# Mutating a nanobody against the ribonuclease VapC

Target, VapC from Halobacteria: MFVDTNALFAYFYRGSSQHDEARVAIEAIGDGELPYNPLVTNQYVLDEVVTLLLSRADCRAAHEALETILNEPTFRVLDVSPGLVEHAIEQFRRYDDQAISLTDHVIAVQADERGIDHLFTYDGDFRTFGITVVPHSA

Starting nanobody: QVQLVESGGGLVQAGDSLRLSCAASGRTLDIYRMGWFRQAPGKERERVASIDVVFGNTDYADSVKGRFTISRDNAKRTLYLQMNTLKPEDTAVYYCAAKDLKKNYYWGQGTQVTVSS

This is the structural model for those sequences.
Amino acid sequence: MFVDTNALFAYFYRGSSQHDEARVAIEAIGDGELPYNPLVTNQYVLDEVVTLLLSRADCRAAHEALETILNEPTFRVLDVSPGLVEHAIEQFRRYDDQAISLTDHVIAVQADERGIDHLFTYDGDFRTFGITVVPHSA
Amino acid sequence: QVQLVESGGGLVQAGDSLRLSCAASGRTLDIYRMGWFRQAPGKERERVASIDVVFGNTDYADSVKGRFTISRDNAKRTLYLQMNTLKPEDTAVYYCAAKDLKKNYYWGQGTQVTVSS
Repeated sequence: MFVDTNALFAYFYRGSSQHDEARVAIEAIGDGELPYNPLVTNQYVLDEVVTLLLSRADCRAAHEALETILNEPTFRVLDVSPGLVEHAIEQFRRYDDQAISLTDHVIAVQADERGIDHLFTYDGDFRTFGITVVPHSA
Repeated sequence: QVQLVESGGGLVQAGDSLRLSCAASGRTLDIYRMGWFRQAPGKERERVASIDVVFGNTDYADSVKGRFTISRDNAKRTLYLQMNTLKPEDTAVYYCAAKDLKKNYYWGQGTQVTVSS
């Protein structure tokens, strides 16, 4: 299952309104009690999460999140290749009437290329790409 | 501390329907799975149905597939078991259960379901 910036930020930031839900989900996945191990993300998401934690929390929280995402077997961080960025830019051009970030296009294209059909996020905008959004799939 | 209280059990005829309810209270933040179990006299407790409380994935015992439906209320504090096409072999005490991240189980007191032919 792919995981985006929004869900990872909820996991690492205790002040998030979704923190407790994200913690239960990610810990149960890491323990093998729920499906979708490992949680897949990419270098763009990693950059965004760490940057957001520096801004919204503190330096210690950001460094702890970086080390957790890079070293815990629960997470897998994929490379963002130039070819992937090119495909995401092509998709961004086709969705010219949507307020969807280039990073979100990268996630959607990469998930499709890897055959990953589920995305862990609290952002419903990803339904535009035909990916199954969890925990709120409806 | 999680507290679970079942209701909706009773005596019914074969072919009838019942809906069981389970009200959850207390500290529910660490609960990731809930379910229904049953125990007939002289038998071991068996799992009937489960639901993960994060993604909504369900699982059913083969003996109840297509007849029973597990669900949760939008408030996420009440678990339901809709039991259709009841058979005498469904007669048991039905227990609500919850599982936390430390793998502790919390159990209700149970509700009796009796299906007469």

The site on VapC combined a helix bearing V24, A25, A28 and I29, the following loop with E33, L34 and Y36, and residues near both chain ends. It offered hydrophobic surface bordered by charges. Numbering is sequential along each chain and follows no antibody scheme.

All structures and binding outcomes here were computed, not measured. Each design was compared with the working design, the best sequence up to that point.

## Design 1: L29W/F55Y

Binder L29, in CDR1, lay against target D20, while F55, in CDR2, nestled among target M1, I29, L34, Y36 and V134. With L29W/F55Y, predicted binding went down, and the starting sequence was kept.

The variant could not be placed reliably on VapC. A bulkier residue 29 or a hydroxyl in the hydrophobic pocket might have been responsible.

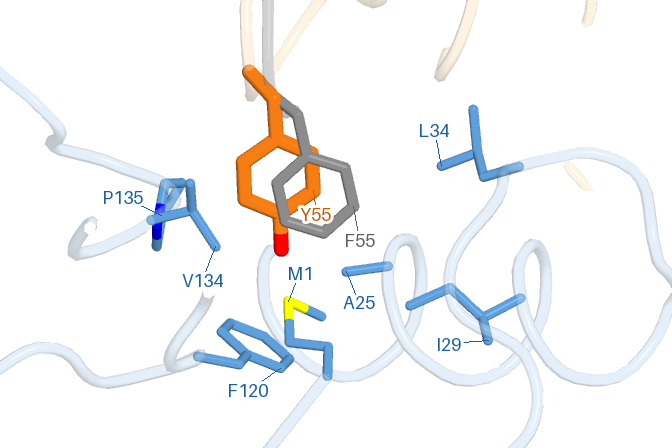
F55Y overlaid on the earlier pose near target M1, I29, L34 and V134, with the old side chain gray, the new one orange and target residues blue. In every panel, a dashed line is a polar contact in that particular model; the discussion ignores those that don't recur across predictions.

## Design 2: F55D/L101S

Binder F55 occupied that pocket, and L101, in CDR3, rested on target V24, E27 and A28. Carrying F55D/L101S, the nanobody was impaired in predicted binding, and both mutations were dropped.

No dependable complex emerged. Small polar side chains probably made poor partners for these nonpolar surfaces.

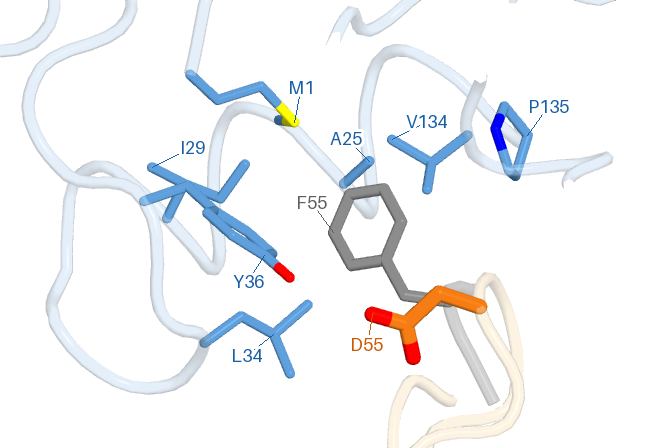
F55D overlaid on the earlier pose near target M1, I29, L34 and Y36.

## Design 3: D52R/L101V

Binder D52 touched target L34, and binder L101 lay along the helix. The prediction for D52R/L101V was weaker binding, so the pair was set aside.

The binding geometry was uncertain. Arginine may have crowded target L34, or the shorter valine may have covered the helix less well.

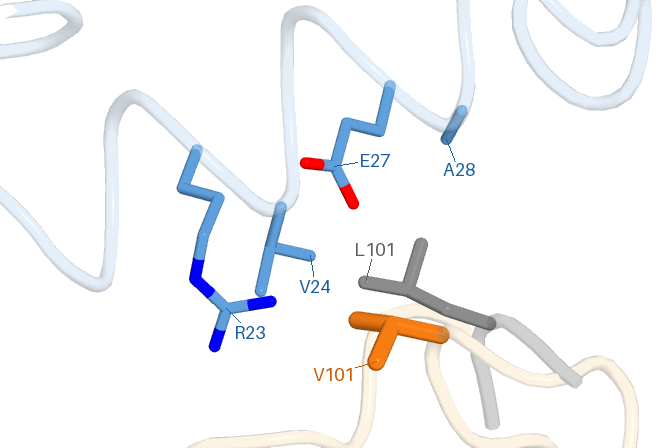
L101V overlaid on the earlier pose beside target V24, E27 and A28.

## Design 4: G56N/K102S

Neither G56 nor K102 of the binder touched VapC consistently. When G56N/K102S was introduced, predicted binding improved, and this became the working design.

The new residues made no lasting contact either, leaving the gain unexplained.

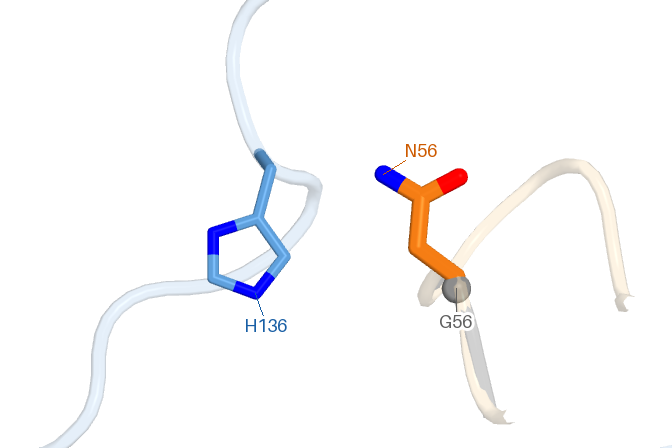
G56N beside target H136.

## Design 5: N57E

Binder N57 grazed target P35. With N57E, computed binding stayed put, and the working design was retained.

Glutamate brushed target P35 and Y36, apparently too lightly to matter in this background.

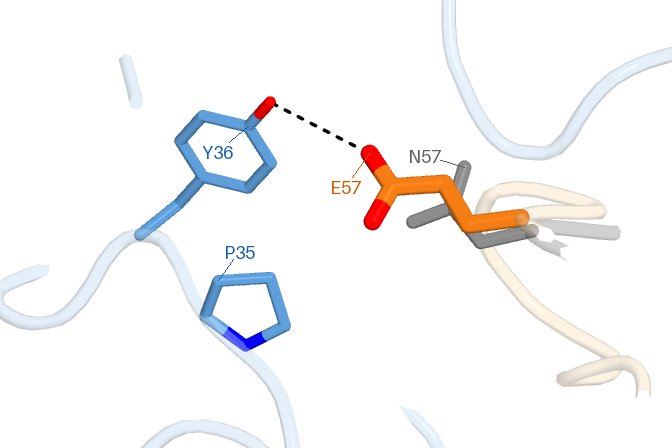
N57E beside target P35 and Y36.

## Design 6: N56Y

Binder N56 had no regular partner on VapC. Carrying N56Y, the nanobody was essentially unchanged in predicted binding, so asparagine stayed.

Tyrosine found no partner either, which probably explains why its ring added nothing.

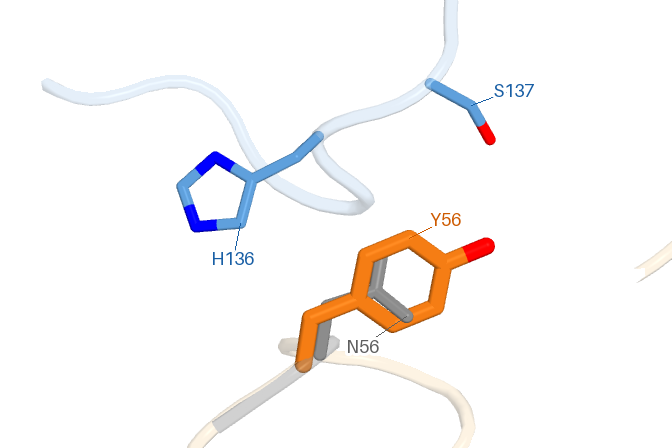
N56Y near target H136 and S137.

## Design 7: Y32P

Binder Y32 sat against target A28, E33 and L34 and hydrogen-bonded to E33. The call for Y32P was a large fall in predicted binding, and it was rejected.

The variant had no well-defined placement. Proline lacks both the ring and the hydroxyl, and may also have distorted CDR1.

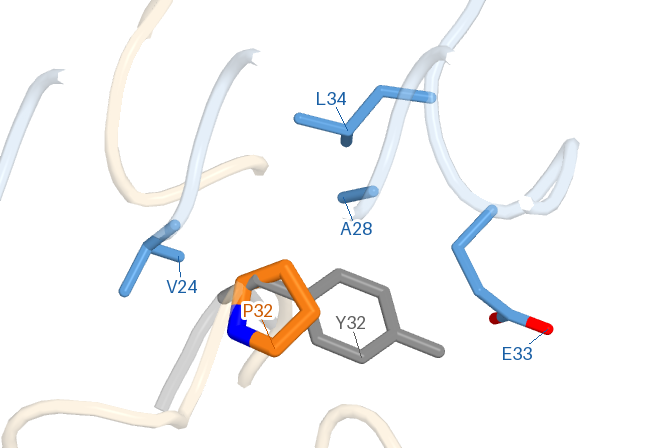
Y32P among target V24, A28, E33 and L34.

## Design 8: L29S/N57E

Binder L29 leaned on target D20, and binder N57 skimmed target P35. When L29S/N57E entered the working design, modelled binding improved, and both were kept.

Serine still touched target D20, while glutamate just reached target Y36. Since N57E alone had been neutral, the gain probably came from L29S or from the combination. A small polar residue may suit an acidic neighbor better than leucine does.

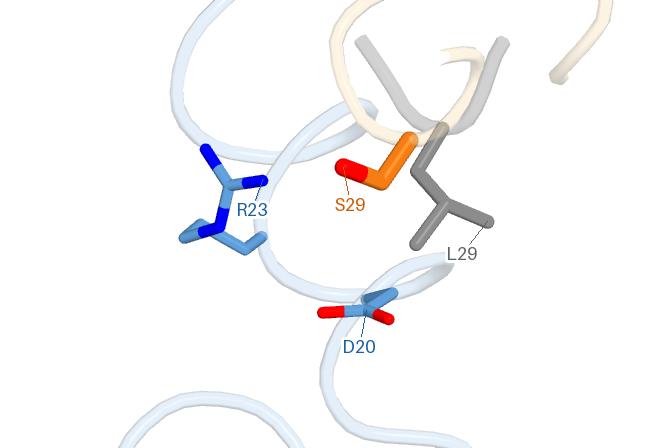
L29S beside target D20 and R23.

## Design 9: I31P/D52P

Binder I31 lightly touched target V24, and binder D52 met target L34. With I31P/D52P, predicted binding went down, and neither was kept.

The prolines preserved those contacts, but their neighbors shifted. Binder Y32 and V54 gained contact with target V24 and E21, respectively. Binder D30, however, lost its salt bridge to target R23 and approached the like-charged target D20. Binder S29 left D20, and binder R33 lost its hydrogen bond to the target E33 backbone. One or both prolines may have reshaped the loops unfavorably.

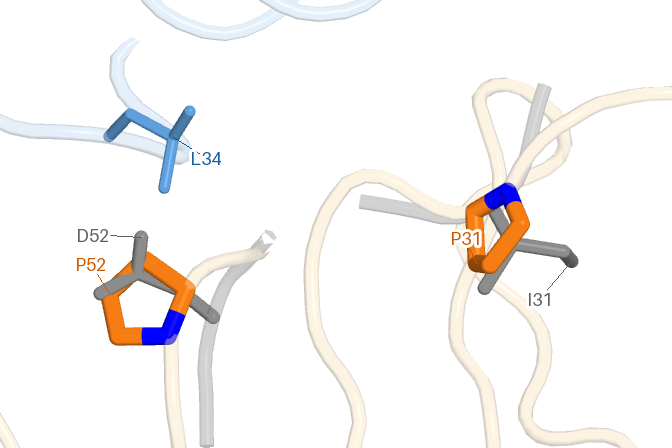
D52P and I31P with target L34.

## Design 10: D52I

Binder D52 held a charged side chain against target L34. Carrying D52I, the nanobody was improved in predicted binding and became the working design.

Isoleucine kept that contact. Binder V54 gained target E21 and V24 while leaving L34, and binder F55 gained target A25. Binder S29 and R33 lost the same interactions as in design 9, but the D30 salt bridge survived. Isoleucine probably gave L34 a hydrophobic partner without proline's backbone constraint.

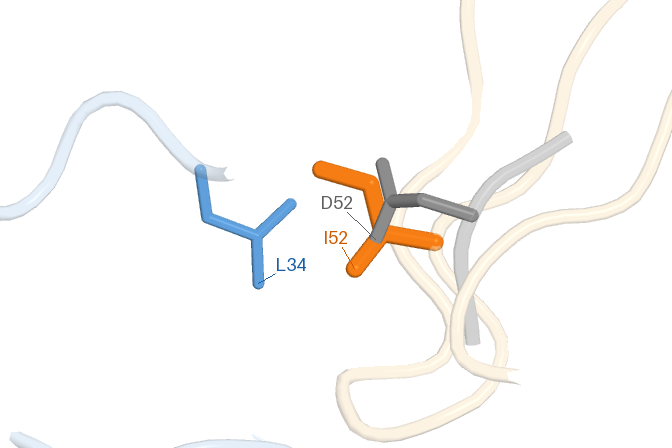
D52I beside target L34.

## Design 11: R33K/Y105E

Binder R33 now only grazed target E33 and L34, and binder Y105 had no consistent contact. The prediction for R33K/Y105E was stronger binding, and both were carried forward.

Neither new residue engaged VapC steadily, so the contacts did not account for the improvement.

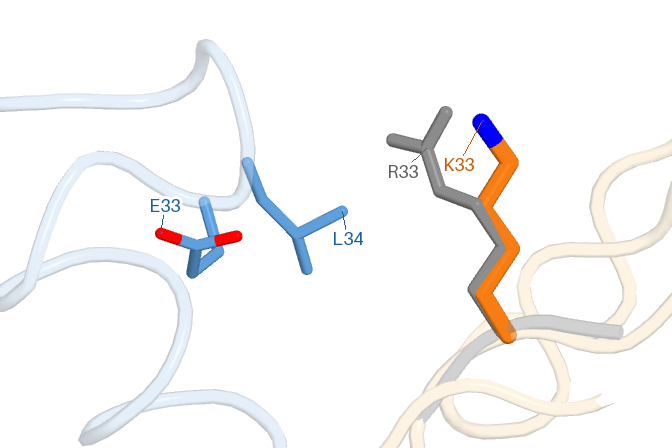
R33K near target E33 and L34.

## Design 12: Y32K/V53A

Binder Y32 still engaged target A28, E33 and L34, while binder V53 brushed target E21. When Y32K/V53A was introduced, predicted binding declined sharply, and the pair was discarded.

Binder K32 formed a salt bridge with target E33, but binder K99 lost its own, and A53 made no lasting contact. Together with design 7, this suggested that aromatic packing on target A28 and L34 mattered, although V53A may have contributed.

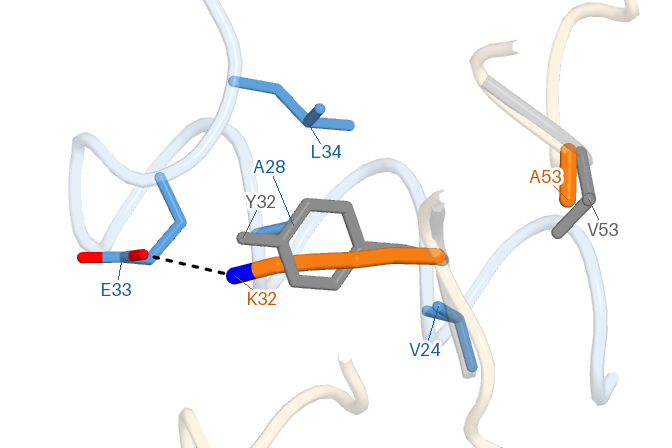
Y32K and V53A with target V24, A28, E33 and L34.

## Design 13: F55M/L101A

Binder F55 now contacted target M1, A25, I29, Y36, F120, V134 and P135, and its backbone hydrogen-bonded to that of target H136. Binder L101 remained on the helix. With F55M/L101A, computed binding fell steeply, and the working design stood.

No trustworthy arrangement was obtained. Flexible methionine may have filled the pocket poorly, or alanine may have left the helix uncovered.

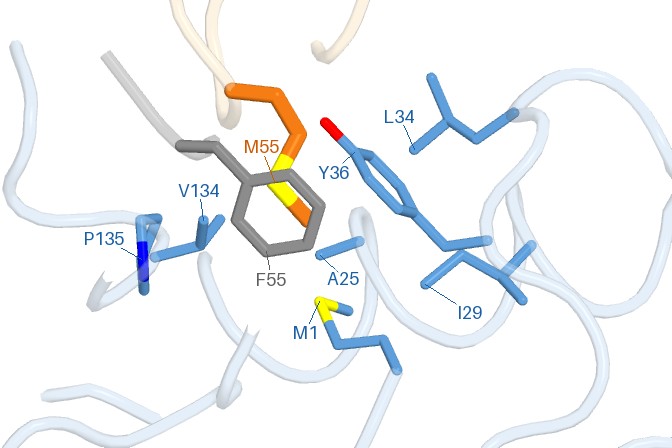
F55M among target M1, A25, I29, Y36 and V134.

## Design 14: E57V

Binder E57 by now hydrogen-bonded to target Y36 and lay against target H136. Carrying E57V, the nanobody was impaired in predicted binding, so glutamate stayed.

Valine kept the H136 contact but could not make the hydrogen bond. Since asparagine and glutamate had earlier performed alike, polarity may have mattered more than charge.

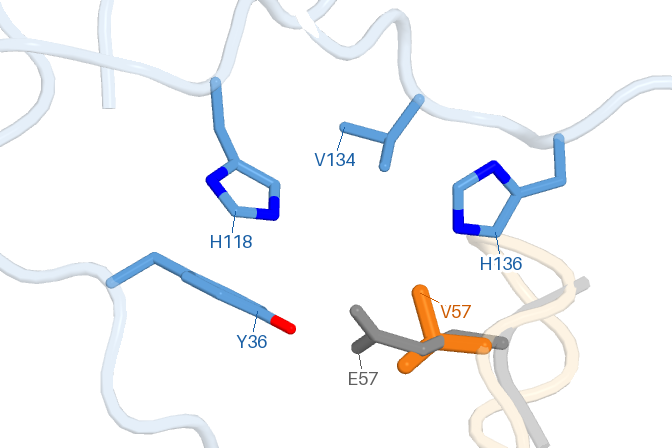
E57V near target Y36, H118, V134 and H136.

## Design 15: N56L/L101F

Binder N56 had come to rest on target H136, hydrogen-bonding to its backbone, while binder L101 covered target V24, E27 and A28. The call for N56L/L101F was a large drop in predicted binding, and both were rejected.

The nanobody's position was unresolved. The loss of asparagine's hydrogen bond or crowding of the helix by phenylalanine could have been the cause.

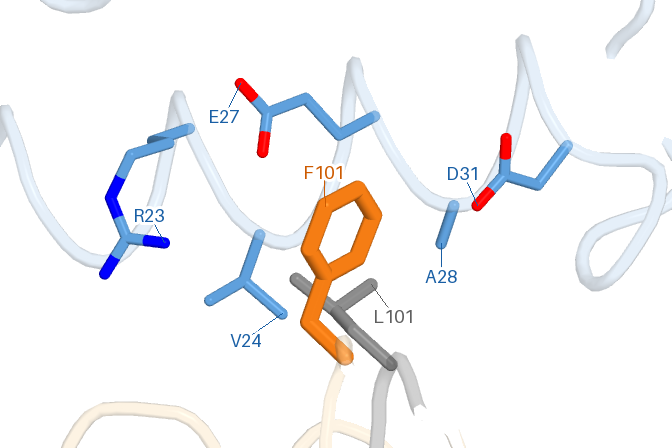
L101F beside target V24, E27, A28 and D31.

## What VapC wants from a binder

Design 11 was the best overall, carrying L29S/R33K/D52I/G56N/N57E/K102S/Y105E. Its predicted binding was far better than that of the starting nanobody, and its interface was modelled with moderate confidence.

Final sequence: QVQLVESGGGLVQAGDSLRLSCAASGRTSDIYKMGWFRQAPGKERERVASIIVVFNETDYADSVKGRFTISRDNAKRTLYLQMNTLKPEDTAVYYCAAKDLSKNEYWGQGTQVTVSS

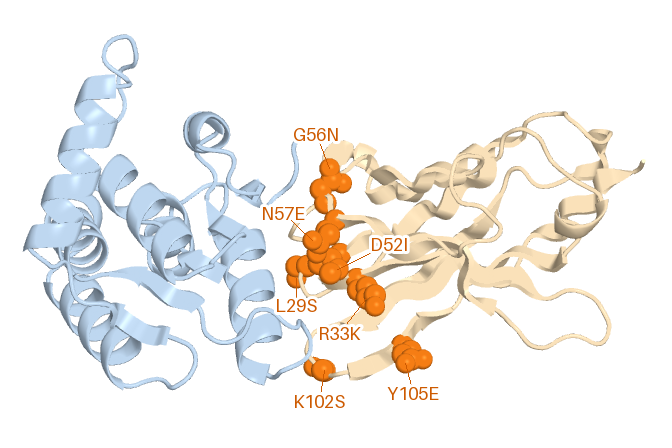
The final complex, with the target pale blue, the binder pale orange and side chains that differ from the start as orange spheres.

The predictions favored a hydrophobic center on the binder: F55 in the pocket around target M1, I29 and V134, I52 against target L34, and V54 and L101 on the helix. Binder Y32 supplied both aromatic packing and a hydrogen bond to target E33. Around this center they favored polar residues, with binder N56 and E57 hydrogen-bonding to target H136 and Y36, respectively. Salt bridges joined binder D30 to target R23, and binder K99 and K103 to target E33, although those positions were never mutated.

The predictions argued against replacing binder Y32, putting valine at position 57, or introducing the prolines tried in CDR1 and CDR2. Every design altering binder F55 or L101 also fared worse. Although neither was mutated alone, the results favored keeping phenylalanine in the pocket and leucine on the helix.